# Changes to an antibody Fv designed against NEDD8

The target is the ubiquitin-like protein NEDD8: MLIKVKTLTGKEIEIDIEPMDKVERIKERVEEKEGIPPAQQRLIFSGKQMNDDKTASDYKVNGGSVLHLVLALRGGNR

The starting Fv, with its heavy (HC) and light (LC) chains each numbered sequentially: VH: QVQLQETGGGLVQPGGSMKISCVTSGFNKESFVLSWVRQSPGKGLEWVAEIEDIFGAQTTYYAPSVKGRFTVSRDDSQNMVYLQMNNLRAEDTGIYYCAQVDYVEGYMRYWGQGTTVTVSS VL: DIVLTQTPLTLPVSPGQRATISCRASQSLDYSGYKFLNWYQQKPGQPPKLLVHAAGKLASGVPARFSGSGSGTDFTLTIHPVEPEDFATYYCQQSVEFPFTFGGGTKLEIK

A model of the two together, with the target as the first chain:
């Protein structure tokens, strides 16, 4: 299914994913197009930051969904 | 343009509680990032807590010195951020600032004028 | 936590001279092509004011006599020439990881 990722600059990119793809895999697709390593990506959908170990279907991502890409700070969480 | 104003400071006894507020305006609606920073003669500037609300995803962070005692929250409808401070200690005494934080680089571009919290018997 | 050590604690200078303030970090502040070291000026009775971010980028409205430099663990703020309005306390701050931490400050004084 095709989804959109909206970058920090407002650029939209399209990626093709499966409902059972993990968020980690989605970040890898974003890296292929934008050159941003997955460790530096925060993906947000419907007001939730997406966890790498969950799937697209866990967040109810569908064809035509728009995910937000935000740059992560290095190692700042506890 | 970003504007910030702290309110609610005053005198409180050790072990007591206090809630201080930050009135906010001019923030980017989709990337709201705000920190509380305190200042005292003995400790200088100390980052206390942060609240992020980025594309509706809200996250909070706390300094080790206040974690478990302080809670930061946001009321989107009132353009308010709150710092609830419980089990206050003398070392929590200081001037408390709220500051707008750049979500990428983490610098604090806009600051309020500060509100004084005094924890004393 | 990352400790920031500023030197000197007090820096007496005359107007027109060069002032150089050092900030040393206990860990590298370089990450993902960024330098997470910021500088603030504070005058009595006022909040801190941002001067420099990303080690060397001047904030909007900051005069060109201020400059920042450095990488890794060693950073400097330079003021040249020092003007009368520059007598204040200067703080470095790291934003590479939580908790964000500040240096102890350097007070720039009239010599």
């Amino acid at each position: 299914m095709l989804i959109k990722v909206k970058t920090l600059t407002g650029k939209e990119i399209e990626i093709d994913i499966e409902p059972m793809d993990k968020v980690e895999r989605i970040k890898e697709r974003v890296e292929e197009k934008e050159g941003i390593p997955p460790a530096q990506q925060r993906l947000i959908f419907s007001g939730k930051q997406m966890n790498d170990d969950k799937t697209a279907s866990d967040y109810k991502v569908n064809g035509g969904s728009v995910l937000h890409l935000v740059l992560a700070l290095r190692g700042g969480n506890r | 343009q970003v504007q910030l104003q702290e309110t609610g400071g005053g005198l409180v006894q050790p072990g007591g509680s206090m809630k201080i507020s930050c009135v906010t305006s001019g923030f980017n609606k989709e990337s709201f990032v705000l920190s509380w920073v305190r200042q005292s003669p003995g400790k200088g500037l100390e980052w206390v807590a942060e609240i992020e609300d980025i594309f509706g995803a809200q996250t909070t962070y706390y300094a080790p010195s206040v974690k478990g005692r302080f809670t930061v929250s946001r009321d989107d409808s009132q353009n308010m951020v709150y710092l609830q401070m419980n089990n206050l200690r003398a070392e929590d005494t200081g001037i408390y600032y709220c500051a707008q934080v750049d979500y990428v680089e983490g610098y604090m571009r806009y600051w309020g004028q500060g509100t004084t919290v005094t924890v004393s018997s | 936590d990352i400790v920031l050590t500023q030197t000197p604690l007090t820096l007496p200078v005359s107007p027109g001279q060069r002032a150089t303030i050092s900030c040393r970090a206990s860990q590298s502040l370089d990450y993902s092509g960024y330098k997470f070291l910021n500088w603030y000026q504070q005058k009595p009775g006022q909040p801190p004011k941002l001067l420099v971010h990303a080690a060397g980028k001047l904030a909007s409205g900051v005069p060109a006599r201020f400059s920042g430099s450095g990488s890794g663990t060693d950073f400097t703020l330079t003021i040249h020439p020092v003007e009368p309005e520059d007598f204040a306390t200067y703080y470095c701050q790291q934003s590479v990881e939580f908790p964000f931490t500040f240096g102890g400050g350097t007070k720039l004084e009239i010599k």

All structures and binding outcomes here are computed predictions, not measurements.

## Round 1: LC Ser32→Ala

Predicted affinity improves with LC Ser32→Ala, which is kept. This CDR-L1 position trades a hydrogen bond to NEDD8 Gln40 for packing against Gln40 and Leu71 (residues without HC or LC are the target's). A small nonpolar group may suit the neighboring leucine better than a hydroxyl. Elsewhere, LC Glu97 gains a salt bridge to Arg74.

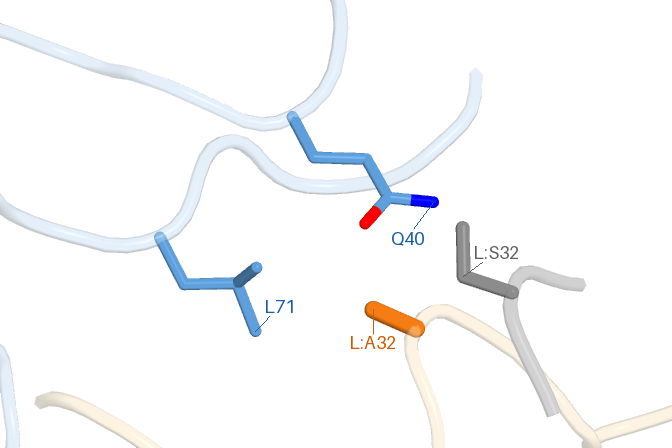
LC Ser32→Ala beside Gln40 and Leu71, with the old side chain gray, the new one orange and target residues blue. Here and below, any dashes link polar atoms that lie close in one sampled model; some don't hold up in repeat predictions, and the text doesn't count them.

## Round 2: HC Glu52→Tyr, HC Ala57→Gly, HC Thr59→Val, LC Phe98→Thr

These changes greatly weaken predicted binding and are dropped. In the running best, HC Glu52 of CDR-H2 pairs with Arg42 and Arg78, HC Ala57 rests on Ile44 and Lys48, and LC Phe98 meets Leu73 and Arg78. HC Thr59 only grazes Arg42. The variant cannot be placed reliably, so lost charge and packing are only a plausible explanation.

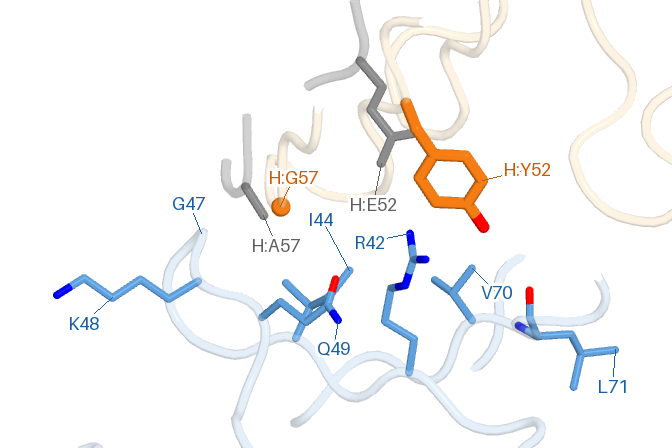
HC Glu52→Tyr and HC Ala57→Gly near Arg42, Ile44 and Lys48.

## Round 3: HC Ser31→Tyr, HC Val104→Leu, LC Val96→Asp, LC Phe98→Tyr

This set is a predicted upgrade to binding and becomes the running best. HC Tyr31 in CDR-H1 reaches Leu8 and Val70, where serine had no lasting contact. HC Leu104 in CDR-H3 lies against Leu71 and Leu73, whereas valine only brushed Leu71. In CDR-L3, LC Asp96 exchanges contact with Arg74 for a salt bridge to Arg78 and a backbone bond to Gly75, while LC Tyr98 hydrogen-bonds to Arg74.

The binder repositions, and HC Glu50 and HC Glu52 now pair with Arg74. Fuller hydrophobic packing and better charge matching to the target's C-terminal tail may both contribute, but no single change can be credited.

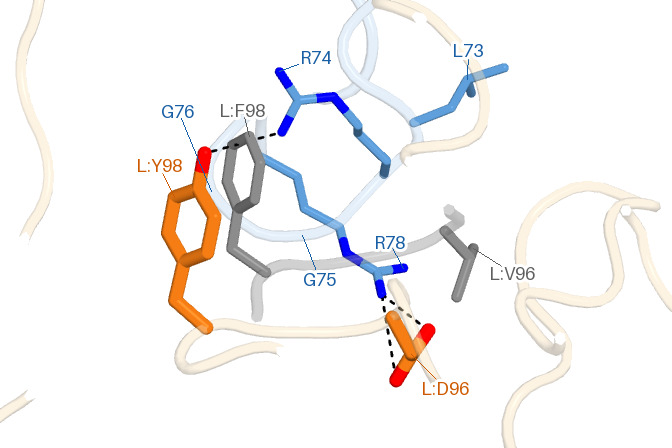
LC Val96→Asp and LC Phe98→Tyr with Arg74, Gly75 and Arg78.

## Round 4: HC Glu52→Gly, HC Tyr103→Trp

Following these changes, the modelled complex shows severely impaired binding, and neither is kept. HC Gly52 forfeits the salt bridges to Arg42 and Arg74. In CDR-H3, HC Trp103 covers Leu8 and Val70 but lacks tyrosine's hydrogen bonds to Arg42 and the Leu71 backbone. Removing Arg42's polar partners is a likely cost.

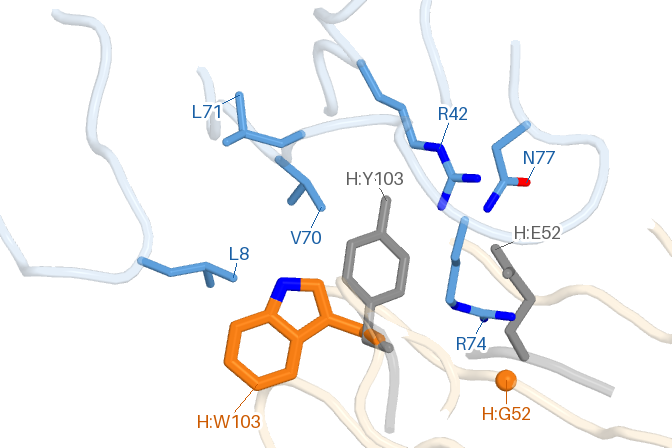
HC Tyr103→Trp and HC Glu52→Gly near Leu8, Arg42, Val70 and Arg74.

## Round 5: HC Tyr31→Phe, HC Phe55→Leu, HC Tyr103→Ser, HC Leu104→Phe

Engineered into the running best, these changes sharply loosen predicted binding and are discarded. HC Ser103 keeps only a backbone bond to Arg74, and HC Leu55 retains His68 while swapping Val70 for Leu8. HC Phe31 packs as tyrosine did. HC Phe104 spreads onto Gln40 and Ala72, yet LC Asp96 loses backbone bonds to the tail. The added contacts apparently cannot offset the losses.

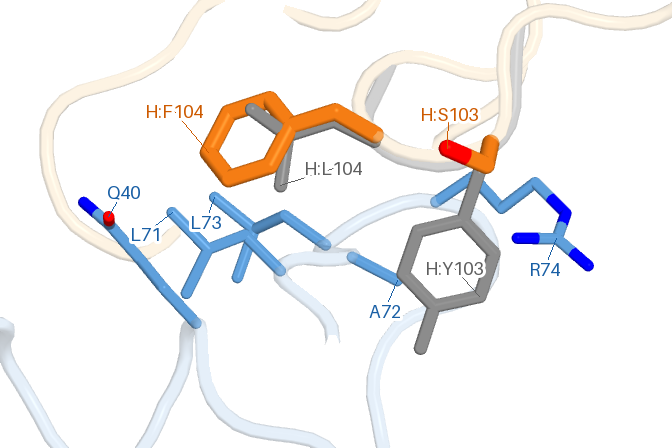
HC Leu104→Phe and HC Tyr103→Ser near Gln40, Leu71 and Leu73, with the old binder overlaid on the new pose.

## Round 6: HC Tyr31→Asn, HC Tyr103→Lys

Predicted affinity declines steeply with this pair, which is dropped. HC Asn31 lets go of Leu8 and Val70. HC Lys103 touches only Leu8, losing the bonds to Arg42, Leu71 and Arg74. These polar replacements probably cover the hydrophobic surface poorly, and lysine brings positive charge toward arginines.

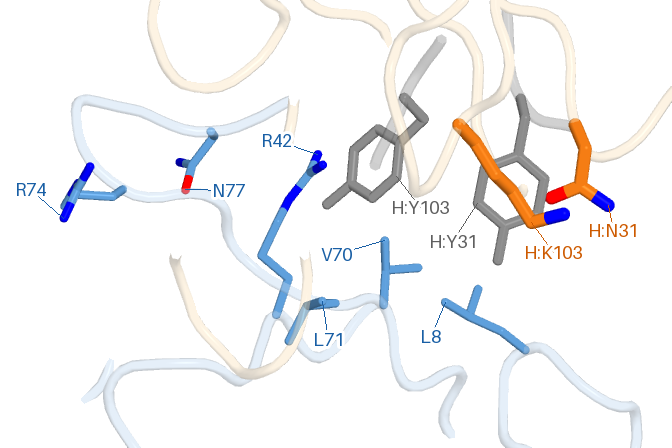
HC Tyr103→Lys and HC Tyr31→Asn near Leu8, Arg42, Val70 and Arg74.

## Round 7: HC Glu105→Leu, LC Phe100→Tyr

Together these changes strengthen predicted binding and are carried forward. In CDR-L3, LC Tyr100 replaces packing on Arg74 and Gly75 with a hydrogen bond to Arg74. HC Leu105 in CDR-H3 stays marginal, as glutamate was. The new hydroxyl is a plausible contributor, though it is not tested alone.

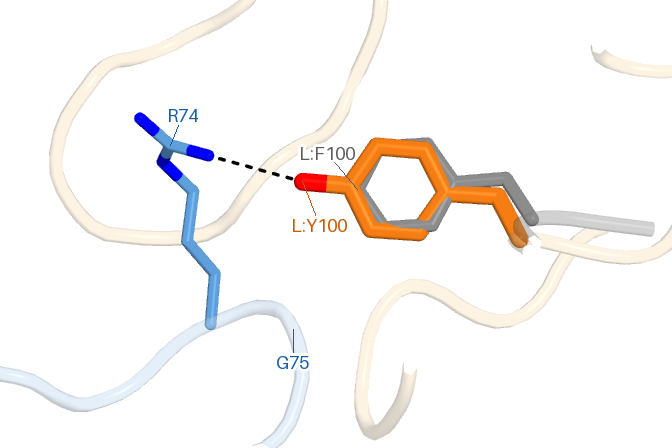
LC Phe100→Tyr with Arg74 and Gly75.

## Round 8: HC Gly106→Asp, LC Asp96→Ser

This pair amounts to a major downgrade in predicted binding and is not kept. HC Asp106 in CDR-H3 gains a salt bridge to Arg74, but HC Glu50 loses its own. LC Ser96 gives up the Arg78 salt bridge and backbone bonds to Gly75 and Gly76. The new acid seems merely to replace an existing partner while the hold on the tail slackens.

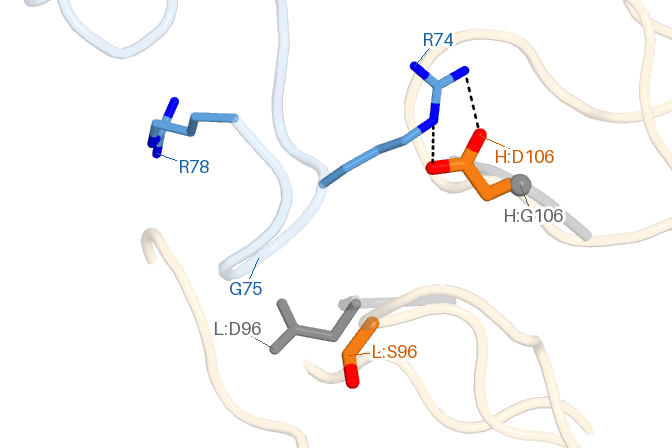
LC Asp96→Ser and HC Gly106→Asp with Arg74, Gly75 and Arg78.

## Round 9: LC Ser95→Gly, LC Tyr100→Lys

After these CDR-L3 changes, computed binding is much poorer, so the running best stands. LC Gly95 loses the backbone bond to Gly75, and LC Lys100 the hydrogen bond to Arg74. The binder shifts, and Arg74 leaves HC Glu50 and HC Glu52 for LC Asp96. Lysine may repel the arginine, while glycine may make the loop too flexible.

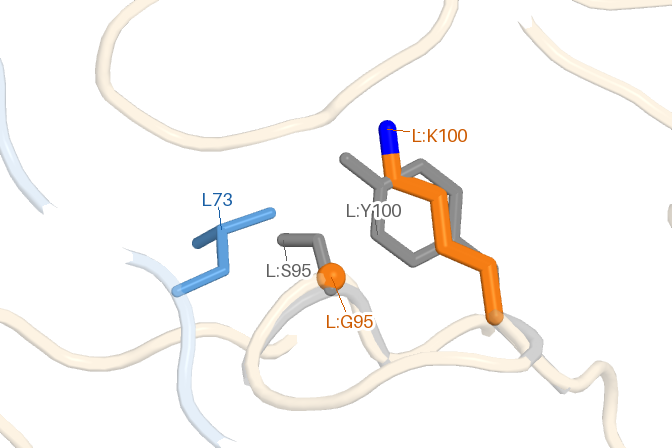
LC Ser95→Gly and LC Tyr100→Lys near Leu73, with the old binder overlaid on the new pose.

## Round 10: LC Glu97→Thr

Introduced into the running best, LC Glu97→Thr roughly preserves predicted binding and is not adopted. Either residue at this CDR-L3 position only skims Gly75, Gly76 and Arg78, suggesting that its charge matters little in this pose.

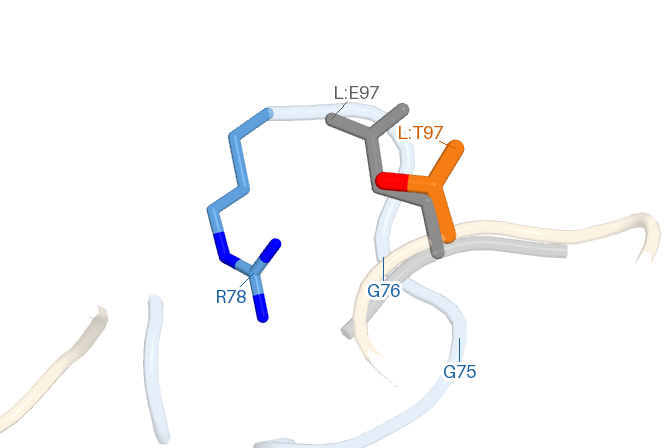
LC Glu97→Thr near Gly75, Gly76 and Arg78.

## Round 11: HC Glu50→Asp, HC Ala57→Ser, LC Ser95→Asp, LC Tyr98→Thr

Expected affinity falls far below the running best, and the set is dropped. HC Asp50 still pairs with Arg74, LC Asp95 keeps its backbone bond to Gly75, and HC Ser57 adds a bond to the Gln49 backbone. LC Thr98, however, loses Arg74 and Gly75. That is the most visible loss, although the other changes may also carry a cost.

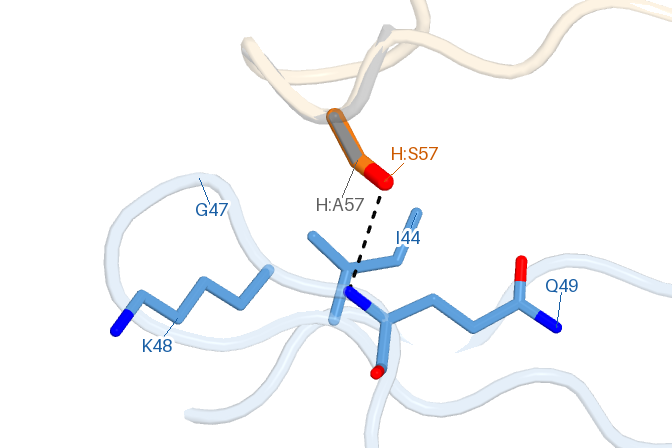
HC Ala57→Ser with Ile44, Gly47, Lys48 and Gln49.

## Round 12: LC Phe36→Met

LC Phe36→Met leaves predicted binding essentially unchanged and is not retained. Methionine in this CDR-L1 position lies against Leu73 and Arg74 as phenylalanine does, so nonpolar bulk appears sufficient without a ring.

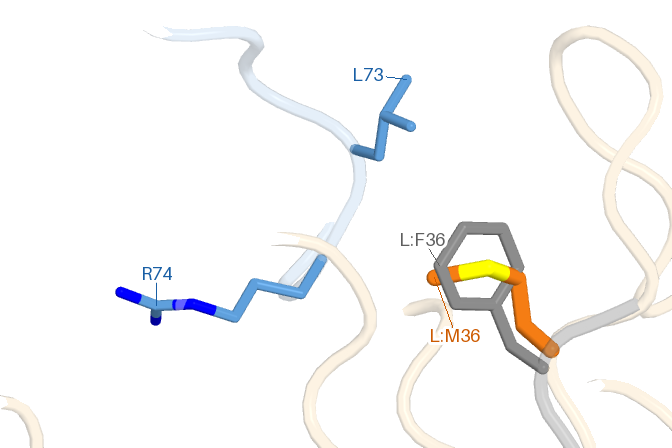
LC Phe36→Met with Leu73 and Arg74.

## Round 13: HC Ile54→Val, HC Tyr103→His

This pair is about neutral for modelled binding, and the running best stays. HC Val54 in CDR-H2 still covers Ile44 and Val70. HC His103 loses Leu8 but keeps the backbone bond to Arg74. New contacts, from HC Tyr31 to Val70 and HC Leu104 to the Arg74 backbone, may compensate.

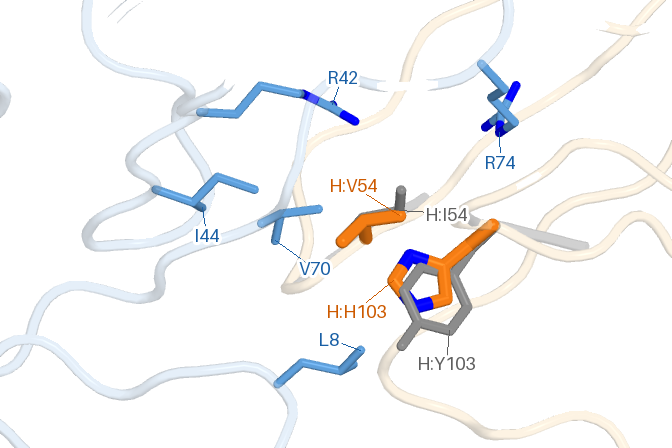
HC Ile54→Val and HC Tyr103→His near Leu8, Ile44, Val70 and Arg74.

## Round 14: HC Glu30→Asp, LC Glu97→Gln

Following these changes, the complex shows improved predicted binding, and both are kept. Neither acid at HC position 30 in CDR-H1 holds a stable contact, and LC Gln97 remains at the fringe of Gly75, Gly76 and Arg78. The contacts do not explain the gain.

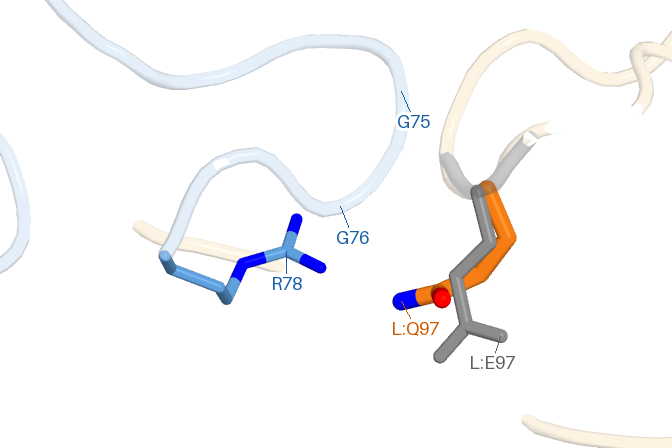
LC Glu97→Gln near Gly75, Gly76 and Arg78.

## Round 15: HC Tyr31→Ile, HC Ala57→Leu, LC Ala32→Ile, LC Tyr34→Ile

Built into the running best, this set greatly loosens predicted binding and is discarded. HC Ile31 retains Leu8 and LC Ile32 remains peripheral. HC Leu57 keeps Ile44 but moves from Lys48 to Gly47 and Gln49. In CDR-L1, LC Ile34 nearly loses Leu73, and LC Phe36 leaves Arg74. Poorer tail packing or crowding at HC position 57 could be responsible.

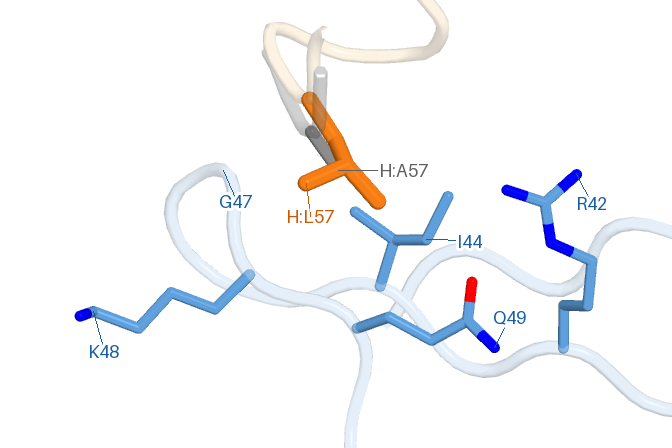
HC Ala57→Leu with Ile44, Gly47, Lys48 and Gln49.

## Round 16: HC Glu52→His, LC Asp96→Glu

Predicted affinity drops sharply with this pair, which is not kept. HC His52 loses the salt bridges to Arg42 and Arg74. LC Glu96 still pairs with Arg78 but loses its Gly76 backbone bond, while LC Ser95 and LC Tyr98 lose theirs to Gly75. Both the missing charge and the longer acid may unsettle the tail.

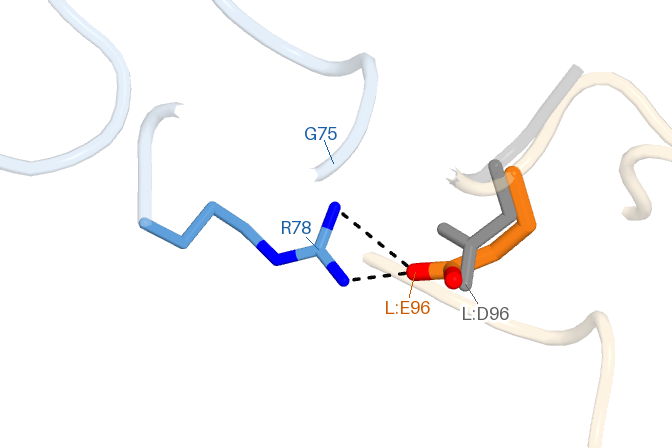
LC Asp96→Glu with Gly75 and Arg78.

## The best design and what NEDD8 favors

The round 14 design is best overall, with far stronger predicted binding than the start and a confidently modelled interface. It carries HC Glu30→Asp, HC Ser31→Tyr, HC Val104→Leu, HC Glu105→Leu, LC Ser32→Ala, LC Val96→Asp, LC Glu97→Gln, LC Phe98→Tyr and LC Phe100→Tyr.

Its sequence: VH: QVQLQETGGGLVQPGGSMKISCVTSGFNKDYFVLSWVRQSPGKGLEWVAEIEDIFGAQTTYYAPSVKGRFTVSRDDSQNMVYLQMNNLRAEDTGIYYCAQVDYLLGYMRYWGQGTTVTVSS VL: DIVLTQTPLTLPVSPGQRATISCRASQSLDYAGYKFLNWYQQKPGQPPKLLVHAAGKLASGVPARFSGSGSGTDFTLTIHPVEPEDFATYYCQQSDQYPYTFGGGTKLEIK

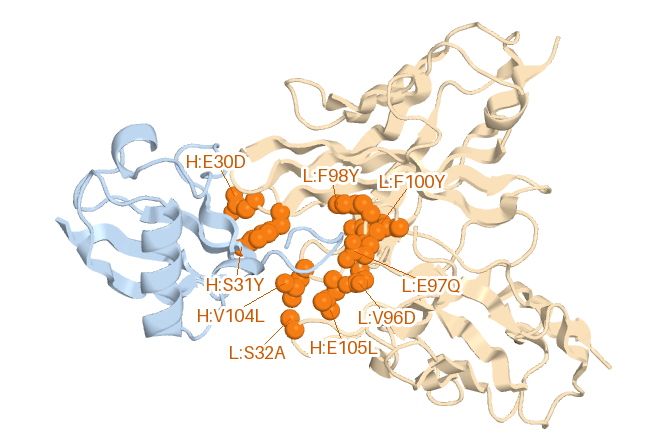
The final complex, with the target pale blue, the binder pale orange and side chains that differ from the start as orange spheres.

The predictions favor acids and hydrogen-bonding rings around the target's arginines. HC Glu50, HC Glu52, LC Tyr98 and LC Tyr100 engage Arg74, HC Glu52 also reaches Arg42, and LC Asp96 pairs with Arg78. The CDR-L3 backbone holds Gly75 and Gly76.

They also favor hydrophobic cover. HC Tyr31, HC Ile54, HC Phe55, the small HC Ala57 and HC Tyr103 span the Leu8, Ile44, His68 and Val70 patch, while HC Leu104, LC Tyr34 and LC Phe36 surround Leu73. LC Met36 is tolerated, as is HC Val54 together with HC His103.

The predictions argue against removing the acid at HC 52 or LC 96, placing lysine at HC 103 or LC 100, shrinking LC 98 to threonine, or adding contacts at the expense of the tail's backbone bonds. Each of these cautions is inferred from changes made in combination.